# Reading an Interface Step by Step: A Minibinder Against a MarR-Family Regulator

The target is a MarR family winged helix-turn-helix transcriptional regulator from Actinomycetes; the sequence shown may be one domain of it. Proteins of this family typically bind DNA and control transcription.

Target sequence: MSEFIATFTRAAKLMRSAADAAMIRHGVRVGQNLVLEALWERDGQTPGQIATGLGLATPTVVKMATRMETSGLLRRRPDESDGRLVRLHLTELGLSLRESVMNELAELERRATALLTVAERDQLRDGLARMAAALADSTPAAPAPAPAED

The binder is a minibinder of 66 residues, built from three helices.

Starting design: SEFREMVQRMIDRLKERLEEARRNPQTEEDEYEIDMLEMAILQLEDVQRTGDLAAFFRYLYLFGHL

Computed backbone of the complex, before any changes:
């Protein structure tokens, strides 16, 4: 594994752990906050729509949604037009958590970047955005047949 | 390929850990670990099926701590 990938992976693991620790006192686990953010922007999405937006497998989102429903954050309801289609709706609790969760994430960002200058933080954010853009173009194609072995 | 073999080894290791975690869960944190392992496996199986490198980096964000 390259030094860059190792450093990125280590930072990501620490960030994830810190985010989970910050949010668990509000009844939210890391990953679930991404589903909440999608629904705060547009409630009533399907698990497939959320999965596409987050870059996750649909079954992963379904499992997250199941745990979130058990925790009272959202409710699954059949679509009015197509009873096979399931839509996710925030509960009152899920709606009420927006400010608290966003504040925890903002505080985490300040703590995580405390050793960086403003310029360094901006450069890092831009670099990460460019990496994400470069990788996003590889997602939708059906795979070619396996390459021939020599 | 080397990438596919690496992902398969990661899946195999997670499945072994999942079997162990399922033997005697005692706390809510134990149950959460089971959920995380199951979700991680599902995400990596999707990476295997699609060959999508970007999906692998998304896996690292959510489940790289495992």
């Amino acid at each position: 594994m390259s030094e860059f990938i190792a450093t990125f992976t280590r930072a990501a693991k620490l960030m994830r752990s810190a985010a989970d620790a910050a949010m668990i006192r509000h009844g939210v686990r890391v990953g679930q906050n991404l589903v909440l953010e999608a629904l705060w922007e547009r409630d009533g999405q399907t698990p497939g729509q959320i999965a596409t937006g987050l870059g996750l497998a649909t079954p992963t989102v379904v499992k997250m949604a199941t745990r979130m429903e058990t925790s009272g954050l959202l409710r699954r309801r059949p679509d009015e037009s197509d009873g096979r289609l399931v839509r996710l709706h925030l509960t009152e609790l899920g709606l009420s958590l927006r400010e608290s969760v966003m504040n925890e994430l903002a505080e985490l960002e300040r703590r995580a970047t405390a050793l960086l200058t403003v310029a360094e933080r901006d450069q890092l954010r831009d670099g990460l955005a460019r990496m994400a853009a470069a990788l996003a173009d590889s997602t939708p194609a059906a795979p070619a047949p396996a390459p021939a072995e020599d | 390929s080397e990438f596919r073999e690496m992902v398969q080894r990661m899946i195999d290791r997670l499945k072994e850990r999942l079997e162990e975690a399922r033997r005697n869960p005692q706390t809510e944190e134990d149950e959460y670990e089971i959920d995380m392992l199951e979700m991680a496996i599902l995400q990596l199986e999707d990476v295997q099926r699609t060959g999508d490198l970007a999906a692998f980096f998304r896996y690292l964000y959510l489940f790289g701590h495992l």

The site on the target combines two kinds of surface. One is positively charged: K13, R16, R29, K63 and R67. The other is mostly uncharged, and includes G55, L56, A57, P59, T60 and M64. In the starting design, the binder's helix 2 supplies E29, D35 and E38, which form salt bridges with the target's basic residues, while M39, L42, Q43 and D46 lie along the less charged part. Helix 3 adds F57 against L135, R58 against G55 and L62 against L56. Near the end of the chain, H65 meets K13 and R16.

Both the structures and the verdicts below are computed: each change is judged by how well a model predicts the two proteins to fit together, and nothing has been measured.

Each step starts from the running best, the strongest design predicted so far. Before reading on from a heading, try to guess the outcome.

## Step 1: M39D, A54Y and R58Y

In the M39D, A54Y, R58Y variant, the predicted bond with the target is weaker than in the running best, so the starting design stays. M39 sits on helix 2 against the target's T60, K63 and M64. On helix 3, R58 rests on G55, and A54 only grazes L135 and T139. None of the three new side chains is placed reliably. Aspartate's charge probably replaces M39's greasy contact poorly, but the replacements come together, so the blame cannot be divided.

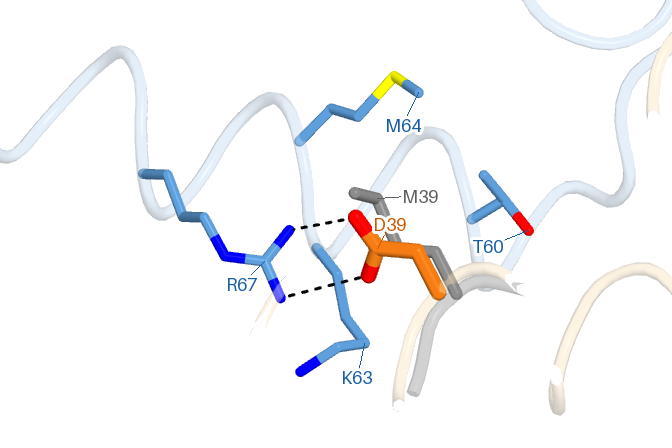
Close-up of M39D with the target's T60, K63, M64 and R67; the old side chain is gray, the new one orange and the target's residues blue. These views use one predicted model apiece and draw its polar contacts as dashes; the discussion ignores those that don't recur across predictions.

## Step 2: D46F, R58M and H65D

The replacements D46F, R58M and H65D together render the binder more potent at binding the target, by prediction, and all three are carried forward. On helix 2, F46 keeps the contact with A57. On helix 3, M58 trades G55 for the greasy L34 and L56. In the end loop, D65 forms a salt bridge with R16, where H65 had a hydrogen bond. The binder's Y32 also gains contact with R67, and Y61 with R16 and V30. Greasy and opposite-charge pairings plausibly help, though no single replacement can claim the gain.

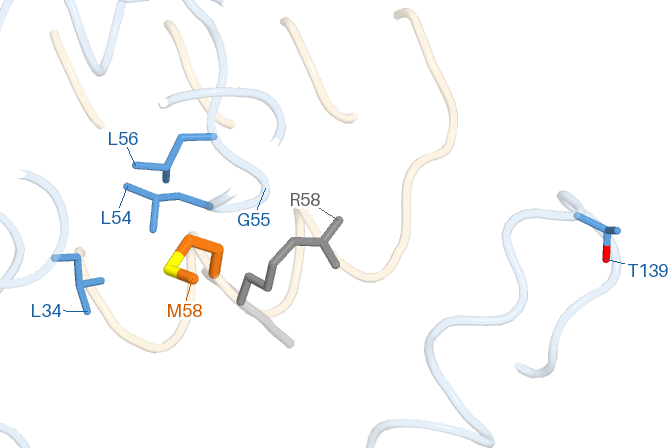
Close-up of R58M with the target's L34, L54, G55, L56 and T139.

## Step 3: Q43N

With Q43N, the binder may well bind the target less avidly, according to the prediction, and Q43 is kept. This helix 2 residue uses its side chain to hydrogen-bond to the backbone of the target's G55 and A57, and it also lies against L56. The shorter N43 keeps the bond to A57 and gains contact and a hydrogen bond with T60, but loses G55 and L56. The lost contact with greasy L56 may be what costs most.

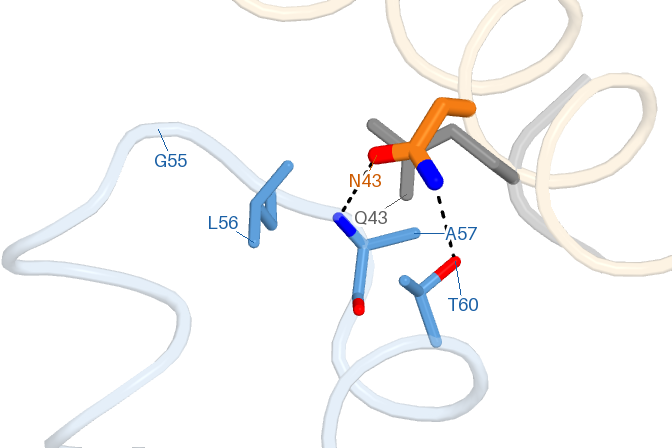
Close-up of Q43N with the target's G55, L56, A57 and T60.

## Step 4: L62K

Against the target, the L62K variant is predicted to perform far worse than the running best, and L62 stays. This helix 3 leucine nestles against the target's L56, one greasy side chain on another. The model finds no dependable position for K62. A likely reason is that a charged lysine is a poor partner for L56.

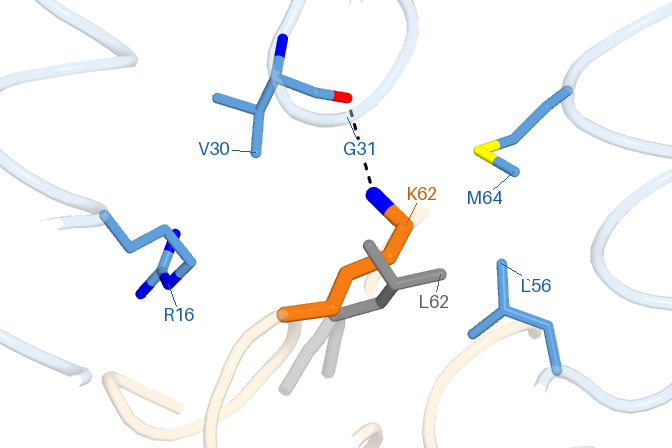
Close-up of L62K with the target's R16, V30, G31, L56 and M64.

## Step 5: A55Q

In the A55Q variant, the predicted interaction with the target is preserved, at about the same strength, and A55 is retained. The residue is on helix 3, at the fringe of the interface, and makes only slight contact with the target's G55. Q55 does no more. The longer, polar side chain finds no new partner, which fits the flat result.

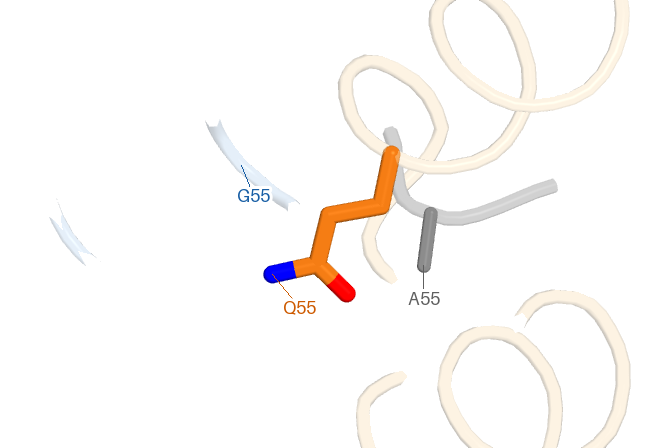
Close-up of A55Q with the target's G55.

## Step 6: L42Y

In the L42Y variant, the predicted bond with the target is stronger than in the running best, and Y42 is carried forward. The residue sits mid-helix 2, against the target's P59, and the contact is there both before and after. What changes is the side chain making it: tyrosine is larger and aromatic, and probably covers the proline more fully than leucine does.

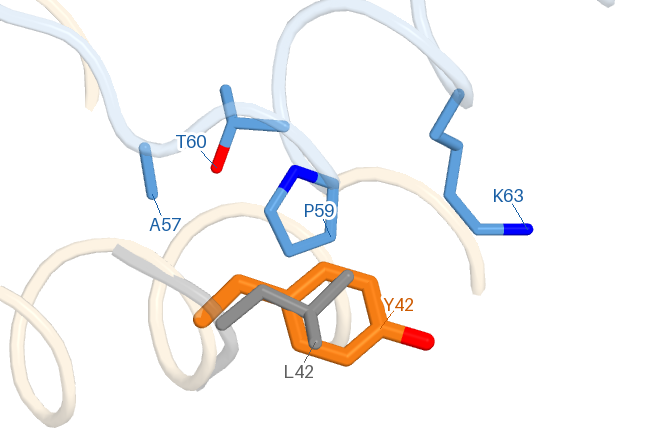
Close-up of L42Y with the target's A57, P59, T60 and K63.

## Step 7: Q43D

Q43D renders the binder more potent at binding the target, by prediction, and D43 joins the running best. The position is the one tried in step 3. D43 gives up the bond to G55's backbone but keeps the one to A57's, and gains contact with A57 and a hydrogen bond with T60. Unlike N43, it also stays against L56. Holding L56 and T60 at once may be what separates these two side chains of similar size.

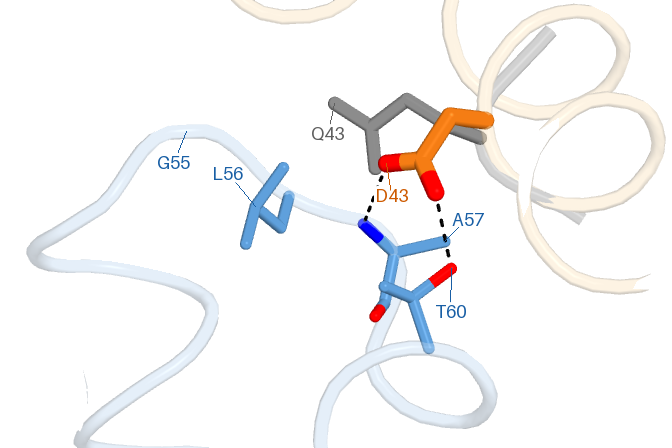
Close-up of Q43D with the target's G55, L56, A57 and T60.

## Step 8: Y32D, M39Y and M58Y

With Y32D, M39Y and M58Y, the binder is expected to bind the target far less avidly, and none of the three is kept. In the running best, helix 2 sets Y32 against R29 and R67, and M39 against T60, K63 and M64, while helix 3 sets M58 against L34 and L56. All three new side chains lack a trustworthy placement. Two methionines, flexible and greasy, are lost at once, which may matter, but the replacements are not separated here.

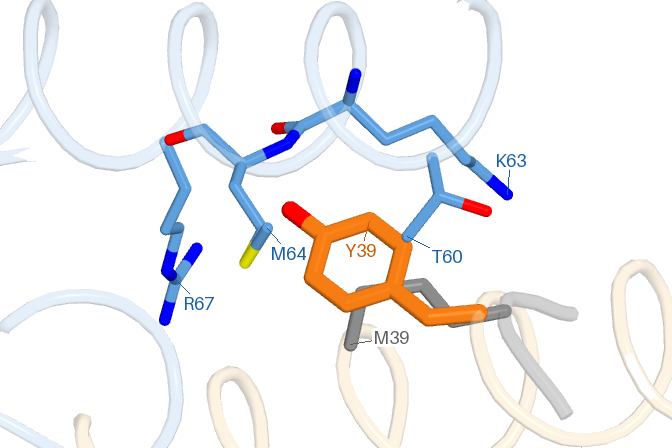
Close-up of M39Y with the target's T60, K63, M64 and R67.

## Step 9: D52S

Against the target, the D52S variant is predicted to perform about on par with the running best, and D52 stays for now. The residue lies in the loop between helices 2 and 3, and neither aspartate nor serine holds a lasting contact with the target. Removing a charge that has no partner there would be expected to change little.

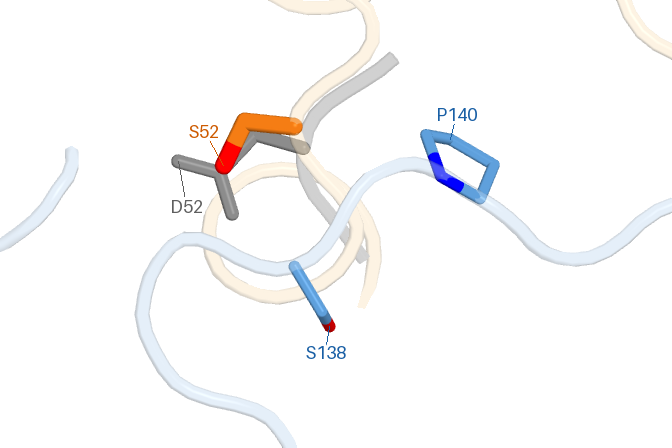
Close-up of D52S with the target's S138 and P140.

## Step 10: L62Y

In the L62Y variant, the predicted interaction with the target is greatly weakened, and L62 remains. This is the helix 3 leucine of step 4, still resting on the target's L56. Y62 is not placed with any confidence. Tyrosine carries no charge, so charge alone cannot explain the losses at this position; its bulk may simply not suit a spot that leucine fills.

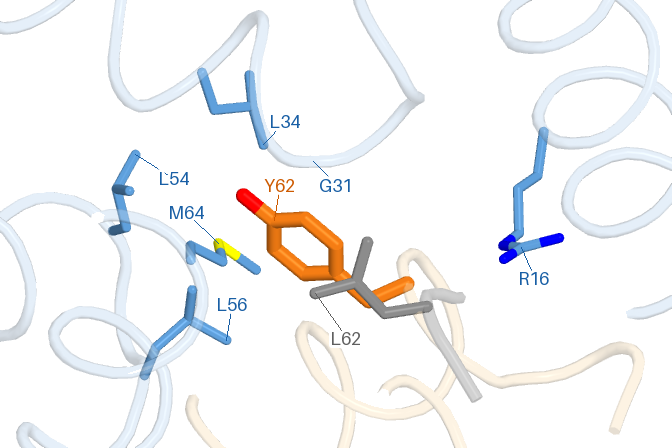
Close-up of L62Y with the target's R16, G31, L34, L54, L56 and M64.

## Step 11: R22K

In the R22K variant, the predicted bond with the target is about as strong as in the running best, and R22 is retained. The residue is on helix 1, away from the interface, and neither version keeps a contact with the target. The replacement also preserves the positive charge, so little change is expected.

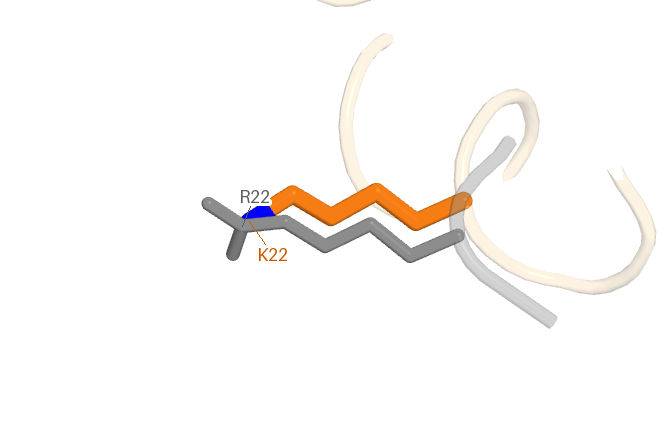
Close-up of R22K, with no target residue close enough to be drawn.

## Step 12: I34V

I34V renders the binder neither more nor less potent at binding the target, as far as the prediction can tell, and I34 stays for now. Although it sits on helix 2, which carries much of the interface, this residue has no stable contact with the target. Valine is slightly smaller and just as greasy, a mild exchange.

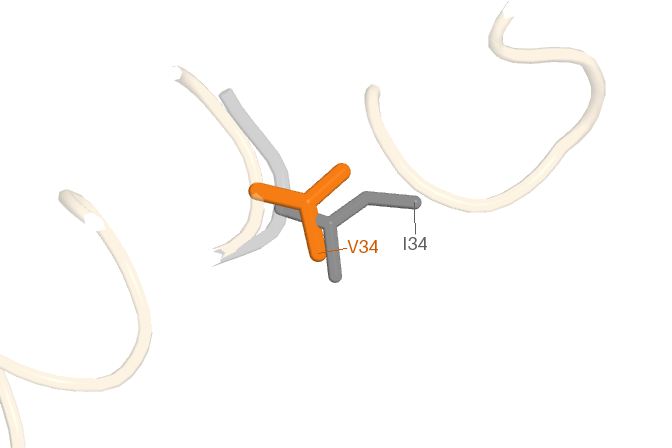
Close-up of I34V, with no target residue close enough to be drawn.

## Step 13: M39K

With M39K, the binder is predicted to bind the target far less avidly, and M39 is kept. On helix 2, M39 lies against T60, K63 and M64, and its backbone hydrogen-bonds to T60. K39 has no reliable placement. This time the replacement is made alone, so the loss belongs to position 39. Lysine probably fails to replace methionine's greasy contact, and its charge matches that of neighboring K63.

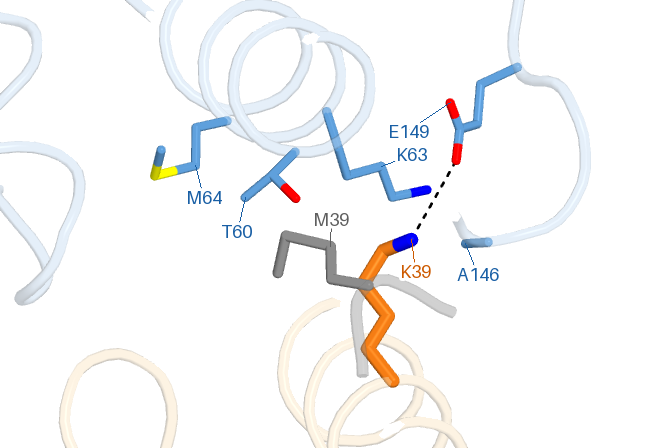
Close-up of M39K with the target's T60, K63, M64, A146 and E149.

## Step 14: R17K, I34V, D52S and F57A

Against the target, the R17K, I34V, D52S, F57A variant is predicted to perform better than the running best, and all four replacements are carried forward. R17 on helix 1, I34 on helix 2 and D52 in the loop have no lasting target contact before or after. On helix 3, F57 touches F8 and L135, and A57 gives that contact up. The contacts therefore don't explain the gain. I34V and D52S each changed little alone, but R17K and F57A have not been tried separately.

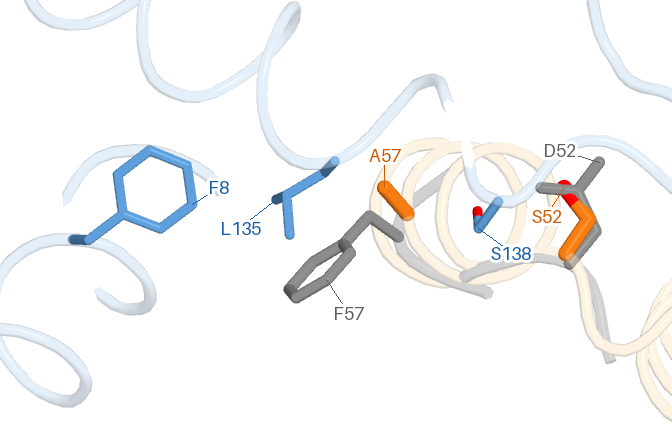
Close-up of F57A and D52S with the target's F8, L135 and S138.

## Step 15: E31D

In the E31D variant, the predicted interaction with the target is preserved, at about the same strength, and E31 stays. This helix 2 residue only skims the target's R67, and so does the shorter D31, which has the same charge. Elsewhere, E29 gains a salt bridge with R29, while D65 loses its own with R16. These shifts may roughly cancel.

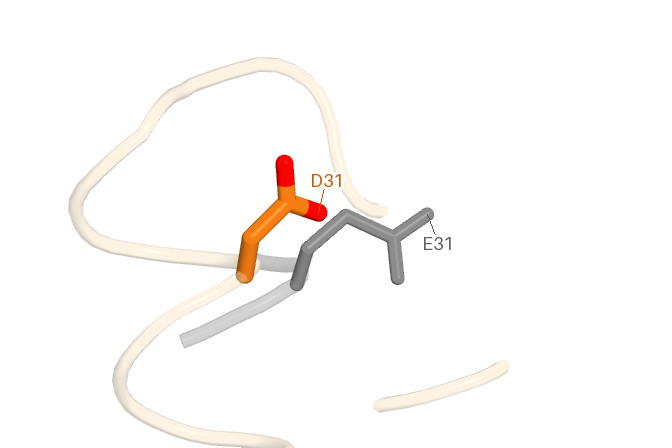
Close-up of E31D, with no target residue close enough to be drawn.

## Step 16: Y42D, M58R and D65S

In the Y42D, M58R, D65S variant, the predicted bond with the target is far weaker than in the running best, and all three replacements are dropped. Y42 on helix 2 covers P59 and K63, M58 on helix 3 meets L34 and L56, and D65 in the end loop pairs with R16. None of the new side chains is positioned dependably. An aromatic ring, a greasy chain and a negative charge all disappear together, so their separate costs stay unknown.

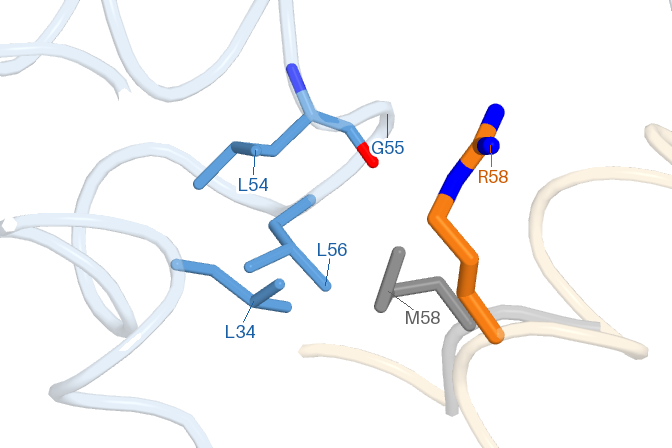
Close-up of M58R with the target's L34, L54, G55 and L56.

## Step 17: P25V, Q26R and Q48Y

The replacements P25V, Q26R and Q48Y render the binder neither more nor less potent at binding the target, by prediction, and the running best stands. P25 and Q26 lie in the loop between helices 1 and 2, and Q48 lies near the end of helix 2. None has a steady target contact in either version, which fits the flat outcome.

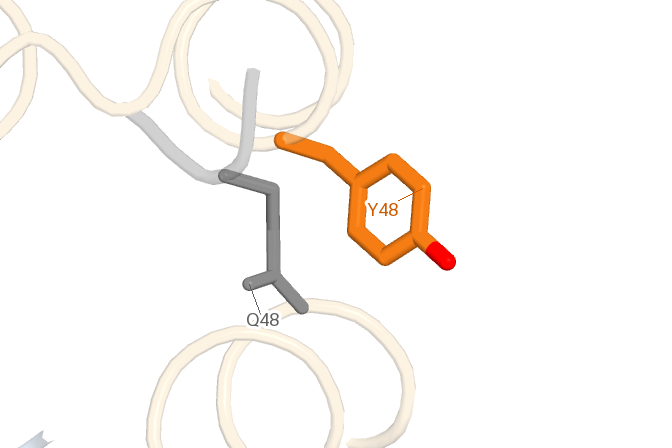
Close-up of Q48Y, with no target residue close enough to be drawn.

## The design that stands

The overall best is the design from step 14. It is predicted to bind far better than the starting design, and its modelled interface is confident.

Final design: SEFREMVQRMIDRLKEKLEEARRNPQTEEDEYEVDMLEMAIYDLEFVQRTGSLAAFAMYLYLFGDL

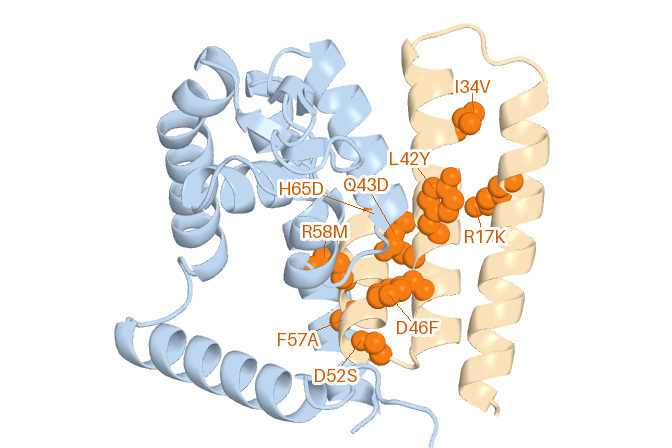
The whole final complex, with the target pale blue, the binder pale orange and the side chains that differ from the start shown as orange spheres.

## What this target wants from a binder

The predictions favor a binder whose helix 2 carries acidic residues toward the basic patch and greasy or aromatic ones toward the rest. D35 and E38 hold K63, and D35 also reaches R67; both are present throughout and never tested, so their value is inferred from their contacts.

Position 39 favors methionine. Lysine alone costs a great deal, and aspartate and tyrosine appear only in groups that lose. Position 42 favors tyrosine over leucine, against P59. Position 43 favors aspartate over glutamine, and glutamine over asparagine: the side chain should reach A57 without leaving L56.

On helix 3, position 62 favors leucine against L56, since both lysine and tyrosine are strongly disfavored. Methionine at 58, phenylalanine at 46 and aspartate at 65 arrive together in a winning group. Their contacts make sense, with L34 and L56, with L56 and A57, and with R16, but their individual shares are unknown. The same caution applies to Y32, which lies against R29 and R67 and is replaced only within a losing group.

The predictions advise against putting a charge where a greasy side chain meets L56 or M64, and against assuming that a larger side chain fills a spot better: tyrosine helps at 42 and hurts at 62. Changes at positions without target contact, such as 22, 34 and 52, mostly do little. Step 14 is a reminder that contacts don't account for everything.